Minibinder design against a bacterial DUF4878 domain-containing protein

The target was a bacterial DUF4878 domain-containing protein.

Target sequence: MFCIFIVLNCLSQNTSDIDAIQKTALDYIEGWYDGDVVRMERALHPNLIKRMITNPNSEYSLLNELNKEKMINYTNAGGGKRIPKNSYKIEVKILDINNNIASVMTKSQYIDYLHLAKFNNKWVIINVLWDINKNKE

Starting binder sequence: SLTEEEYNELRAKSIIEQLRELLKKIEANEGKDDEKADEKIYARAIAILMQLDDAEKNHPGFSEILKAFMKYIDAPVEDLKKAIEKFLAEQ

Backbone model:
């Protein structure tokens, strides 16, 4: 009885984290395509860093960064809204969950690798590494 | 290891190369009814926009082309093409 009760509690907690992590990832990527700044705001930690590597055809690969403020501004400007809803497909894959951190991939017109962390019982995105989805080109 | 100034110069060169490549893709797609090519051009333009925003901190000469990319979010590709041509001619 006691051991069974502990296992059921662990499973319930993992299911709750899975749902919350998926919700945060969807808030991020659906928020982008919908121009929904409310969803984008709650998905992102204030100290978010979003990064991509510049084209390797140059002599040096270069790292480019965006912060939360810029991401909100581009979302508000409708940067994602030009792509029709029937044209993009959103795939969300939780790659790993360990304690209070998680790794998630979203796949659409872009590939985004997200790092989420739990702050005051809320899962938020702290890092994004992204590129254009070359399989859609 | 590169100095900060050398790194910023390489970033500017990389952006200029990407603008030339995007212009070629826009030109190759002119007169075609190819929605997938249009979406790829747009996705690439958004990636360049985000790089311009970061690069403009150290290169005020990017300010006008950055504005043109922001406008492209809700403007025809022809407006962006003209802005890229003007910018490249000034380099």
């Amino acid at each position: 009885m006691f051991c069974i009760f502990i296992v059921l509690n662990c499973l319930s907690q993992n299911t709750s984290d899975i749902d919350a992590i998926q919700k945060t990832a969807l808030d991020y990527i659906e928020g982008w395509y919908d121009g929904d700044v409310v969803r984008m705001e709650r998905a992102l930690h204030p100290n978010l860093i979003k990064r991509m590597i510049t084209n390797p055809n140059s002599e040096y690969s270069l790292l480019n960064e965006l912060n939360k403020e810029k991401m909100i501004n581009y979302t508000n400007a409708g940067g994602g809204k030009r792509i029709p809803k029937n044209s993009y497909k959103i795939e969300v894959k939780i790659l790993d969950i360990n304690n209070n951190i998680a790794s998630v991939m979203t796949k659409s017109q872009y590939i985004d690798y997200l790092h989420l962390a739990k702050f005051n019982n809320k899962w938020v995105i702290i890092n994004v590494l992204w590129d254009i989805n070359k399989n859609k080109e | 290891s590169l100095t900060e100034e050398e790194y910023n110069e390489l970033r500017a060169k990389s952006i200029i190369e990407q603008l030339r490549e995007l212009l070629k893709k826009i030109e190759a797609n002119e007169g075609k009814d190819d929605e997938k090519a249009d979406e790829k051009i747009y996705a690439r333009a958004i990636a360049i926009l985000m790089q311009l925003d970061d690069a403009e901190k150290n290169h005020p000469g990017f300010s006008e082309i950055l504005k043109a990319f922001m406008k492209y979010i809700d403007a025809p590709v022809e407006d962006l093409k003209k802005a890229i041509e003007k910018f490249l001619a000034e380099q």

All structures and effects on binding described here came from calculation, not from experiment.

The first step, D38->E + M70->Y, was predicted to strengthen binding. Binder position 38, in helix 2, had no lasting contact with the target as either acid. In helix 3, the new tyrosine lay against target Y74, as the methionine had. Elsewhere, binder S14 gained a hydrogen bond to target N55, while binder R11 lost its bonds to target L63 and N64. An aromatic neighbor may have suited Y74, but neither mutation was tested alone. Both entered the baseline.

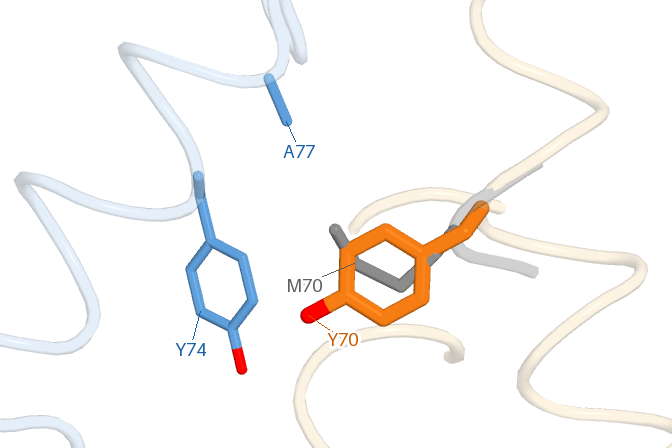
M70->Y beside target Y74 and A77, with the old side chain in gray, the new one in orange and target residues in blue. Here and below, any dashes link polar atoms that lie close in one sampled model; the discussion ignores those that don't recur across predictions.

With D74->W, predicted affinity decreased sharply. The aspartate, in the binder loop after helix 3, had only grazed target R82. Tryptophan lay against target G78, K81 and R82 and hydrogen-bonded to the backbone of A77, while binder Y42 traded its bond to the target G79 backbone for one to R82. The bulky ring may have disturbed the fit around this target loop despite the added contacts. The baseline kept D74.

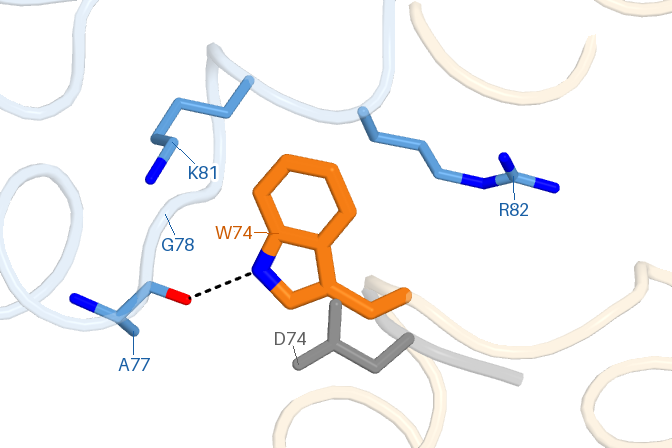
D74->W with target A77, G78, K81 and R82.

Y42->F, in helix 2, left computed binding essentially unchanged. Removing the hydroxyl eliminated the hydrogen bond to the target G79 backbone, but the ring still rested on target G79, R82 and I83. This suggested that the ring mattered more than the bond. Y42 stayed.

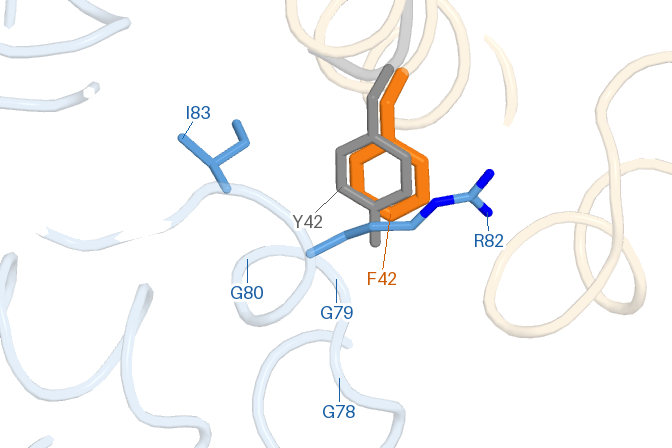
Y42->F with target G79, R82, I83 and neighboring residues.

A43->L was expected to enhance affinity. The alanine in helix 2 had reached only target Y110, whereas leucine also met I83, Q109 and I132. The larger nonpolar side chain probably filled a mostly hydrophobic hollow that a methyl group had left partly empty. Binder I73 also gained a backbone hydrogen bond to target R82, although binder L10 and R11 slipped off target L62. L43 joined the baseline.

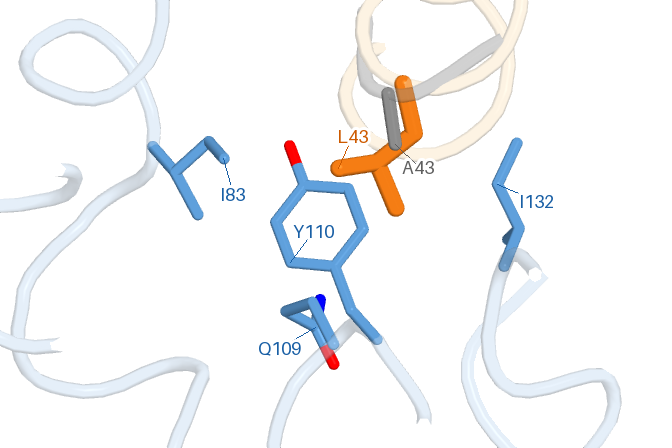
A43->L among target I83, Q109, Y110 and I132.

The calculation neither favored nor disfavored R11->Q. In the baseline, this helix 1 arginine only brushed target L62, L63 and N64. Glutamine settled against L62, as did binder L10, but these contacts with the target strand apparently added little. The mutation was not kept.

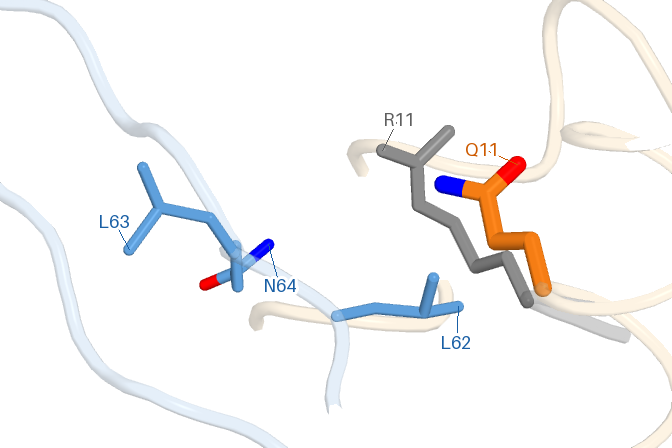
R11->Q beside target L62, L63 and N64.

Computed binding went down steeply with I73->E. The isoleucine in helix 3 had covered target A77, G78 and G79. Glutamate retained the first two contacts and the backbone bond to target R82, and formed a salt bridge with target K81. However, it lost G79, and binder Y42 came away from both G79 and I83. A carboxylate is costly to remove from water, and the salt bridge probably could not repay the loss of nonpolar cover over these small residues. I73 was retained.

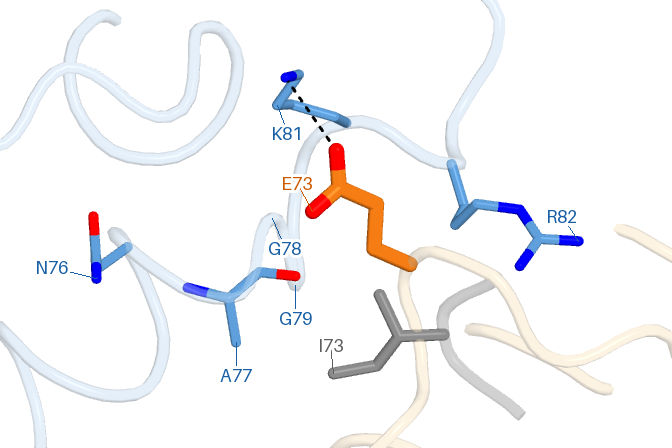
I73->E with target A77, G78, G79, K81 and R82.

I65->L + D74->K made no appreciable difference to predicted affinity. Binder position 65, in helix 3, stayed out of the interface, and K74 only skimmed target A77 and R82. Unlike tryptophan, the flexible lysine could presumably remain in solvent, where its charge mattered little. Neither mutation was adopted.

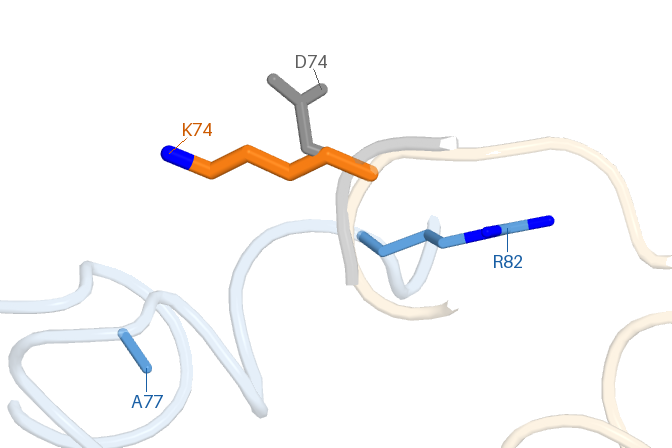
D74->K near target A77 and R82.

For E21->D, computed binding held level. Neither acid at this helix 1 position made a persistent contact with the target, so shortening the side chain had little to disturb. The baseline remained as it was.

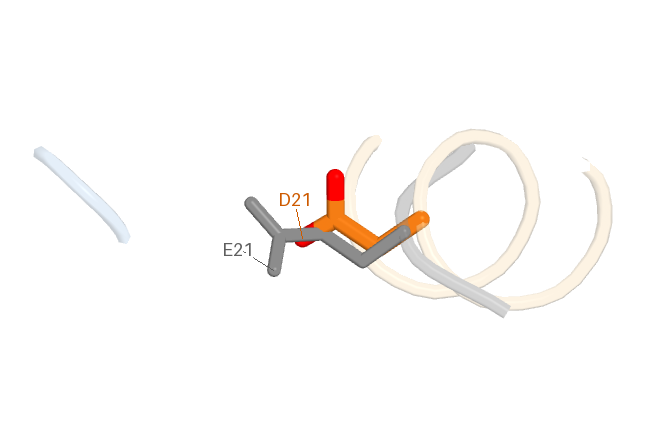
E21->D, with no target residue close enough to be drawn.

Y7->E was predicted to leave binding about the same. The helix 1 tyrosine had leaned on target L62 and hydrogen-bonded to the backbone of L63, while glutamate kept only a marginal contact with L62. Binder R11 moved against L62 and may have compensated, or this part of the interface may simply have contributed little. Y7 remained.

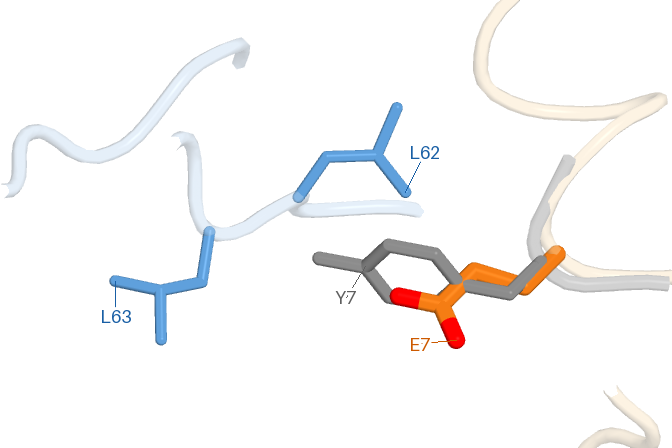
Y7->E next to target L62 and L63.

Pairing R11->Q + A75->G produced no clear shift in expected affinity. Binder Q11 again met target L62, and the glycine in the binder loop preserved the backbone hydrogen bond that alanine had made to target R82. Other contacts moved in both directions: binder S14 gained a bond to target T54, for example, and binder Y70 left target Y74. The pair was set aside.

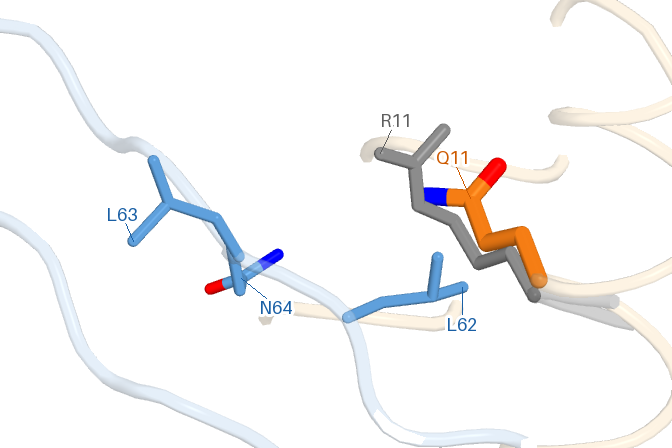
R11->Q with target L62, L63 and N64.

Predicted affinity was similarly unmoved by A75->L. Leucine kept the backbone bond to target R82 and found no new partner, while binder I73 lost its own backbone bond to that arginine. With glycine, alanine and leucine all tolerated, binder position 75 seemed to act through its main chain. Alanine stayed.

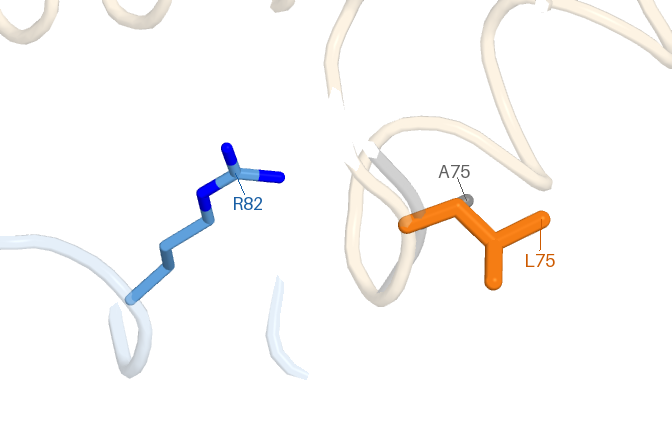
A75->L beside target R82.

The combination D74->K + A75->G was neutral in the calculation. Binder K74 was once more at the fringe of target A77 and R82, and G75 maintained the backbone bond to R82. Binder L10 and R11 gained contact with target L62, and binder K13 with target Y60, again without a computed benefit. Neither mutation was carried forward.

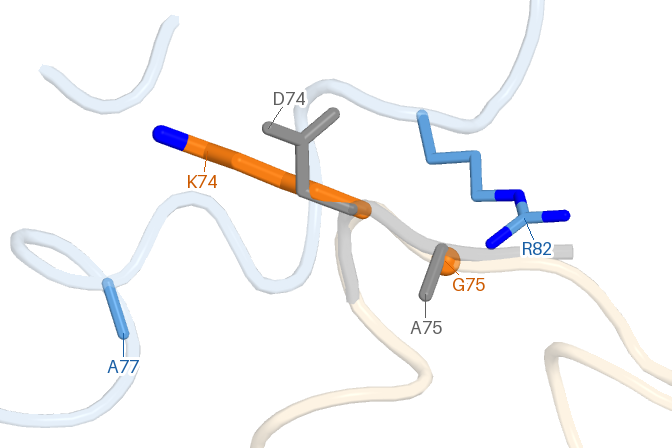
D74->K + A75->G near target A77 and R82.

Y70->I was not expected to alter affinity noticeably. Isoleucine took over the tyrosine's contact with target Y74. Nearby, binder M50 shifted from Y74 to target W32, and binder L43 lost touch with target I132. An aromatic ring therefore appeared unnecessary at binder position 70, a reason for caution in crediting the first step's gain to ring stacking. The baseline kept Y70.

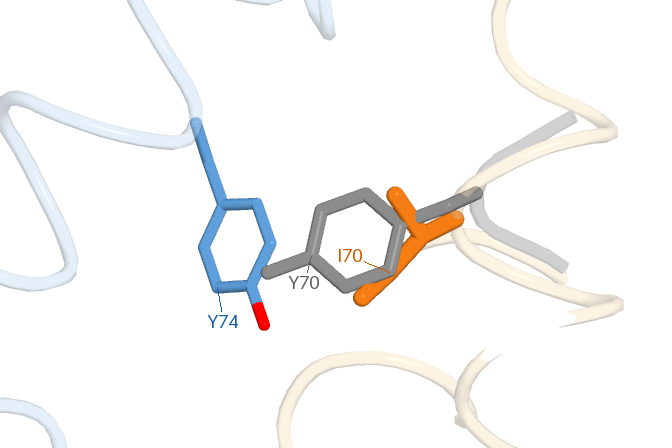
Y70->I against target Y74.

With R11->Q + K57->P, computed binding stayed close to the baseline. This time binder Q11 made only glancing contact with target L62, and binder position 57 was clear of the target before and after. Proline usually disrupts a helix, but its place toward the end of helix 2 may have limited the cost. Both mutations were dropped.

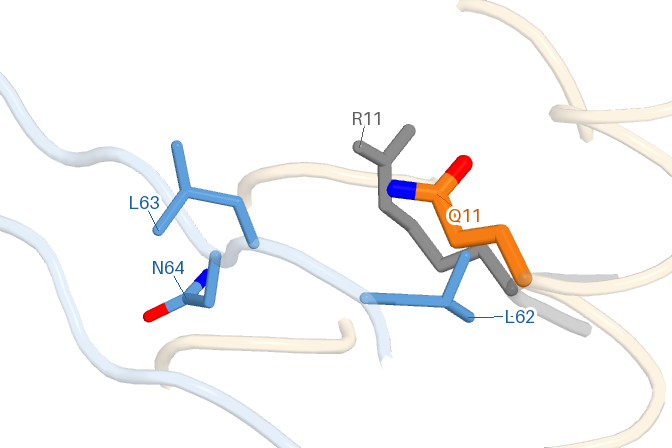
R11->Q alongside target L62, L63 and N64.

I46->L brought no real change in predicted binding strength. The isoleucine in helix 2 had rested against target W32, and leucine held that contact while also reaching target G79. The tryptophan seemed to accept either branched hydrocarbon equally well. I46 was left in place.

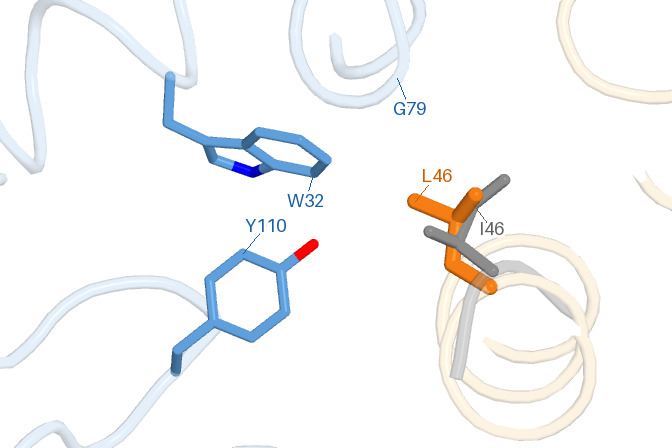
I46->L with target W32, G79 and Y110.

E17->K + L43->K was predicted to weaken binding. Binder position 17, in helix 1, had no stable target partner with either charge. K43 still reached target I83, Q109 and I132 and added a hydrogen bond to Q109, but lost the contact with Y110. Placing a charge in this largely nonpolar hollow was the likelier cause, though a contribution from K17 could not be excluded. The baseline retained E17 and L43.

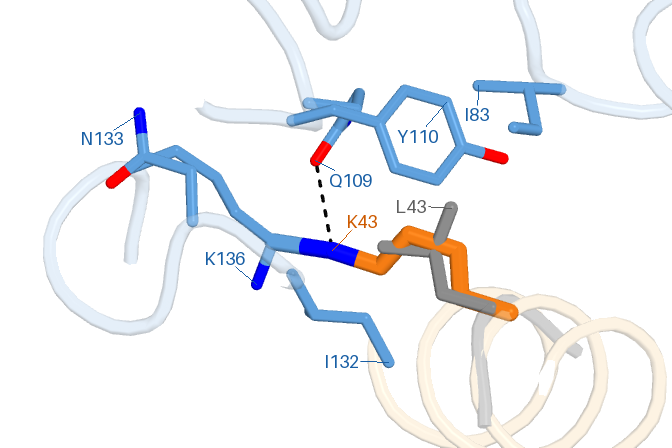
L43->K among target I83, Q109, Y110, I132 and their neighbors.

Expected affinity scarcely moved with K67->E + D74->K. Binder position 67, in helix 3, did not engage the target before or after, and K74 again only brushed target A77 and R82. Both charge reversals probably lay too far out in solvent to matter, and neither was kept.

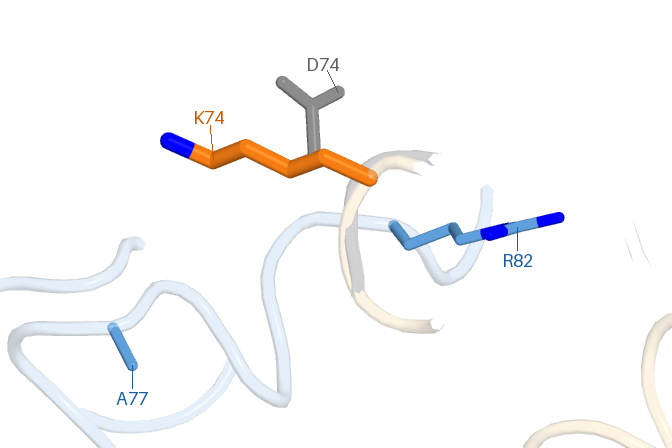
D74->K with target A77 and R82.

The best design overall was the baseline reached in the fourth step, carrying D38->E + A43->L + M70->Y. It was predicted to bind much more strongly than the starting design, and its interface was modelled with confidence.

Final binder sequence: SLTEEEYNELRAKSIIEQLRELLKKIEANEGKDDEKAEEKIYLRAIAILMQLDDAEKNHPGFSEILKAFYKYIDAPVEDLKKAIEKFLAEQ

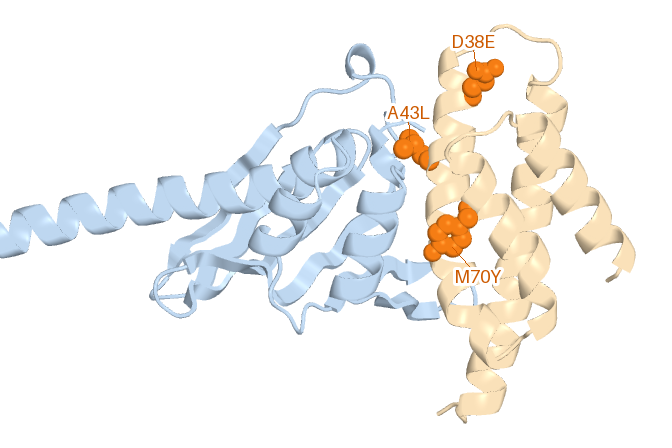
The final complex, with the target in pale blue, the binder in pale orange and side chains that differ from the start as orange spheres.

For this target, the predictions favored nonpolar coverage from binder helices 2 and 3. The clearest preferences were for leucine at binder position 43, among target I83, Q109, Y110 and I132, and for isoleucine at 73, over target A77, G78 and G79. Binder position 42 accepted either tyrosine or phenylalanine against target G79, R82 and I83. Position 46 took isoleucine or leucine against target W32, and position 70 took tyrosine or isoleucine against target Y74.

Other binder residues supported the modelled interface but were never varied. L49 and M50 lay against target Y74, with M50 also reaching L66 and W130. D53 paired with target K70 and hydrogen-bonded to Y74, K25 and R44 paired with target E137, and E39 bonded to target S87 and Q109. Target R82 was held by the backbone of binder residues 72, 73 and 75. The substitutions tried at binder positions 7, 11, 21 and 75 made little computed difference.

The calculations argued against an acid at binder position 73, a bulky aromatic at 74 and, less certainly, a lysine at 43. Each of these made a new hydrogen bond or salt bridge in a design whose predicted affinity fell. What the predictions favored was filling the hydrophobic hollow beside target Y110 while preserving the close fit along the target's G78 to I83 loop.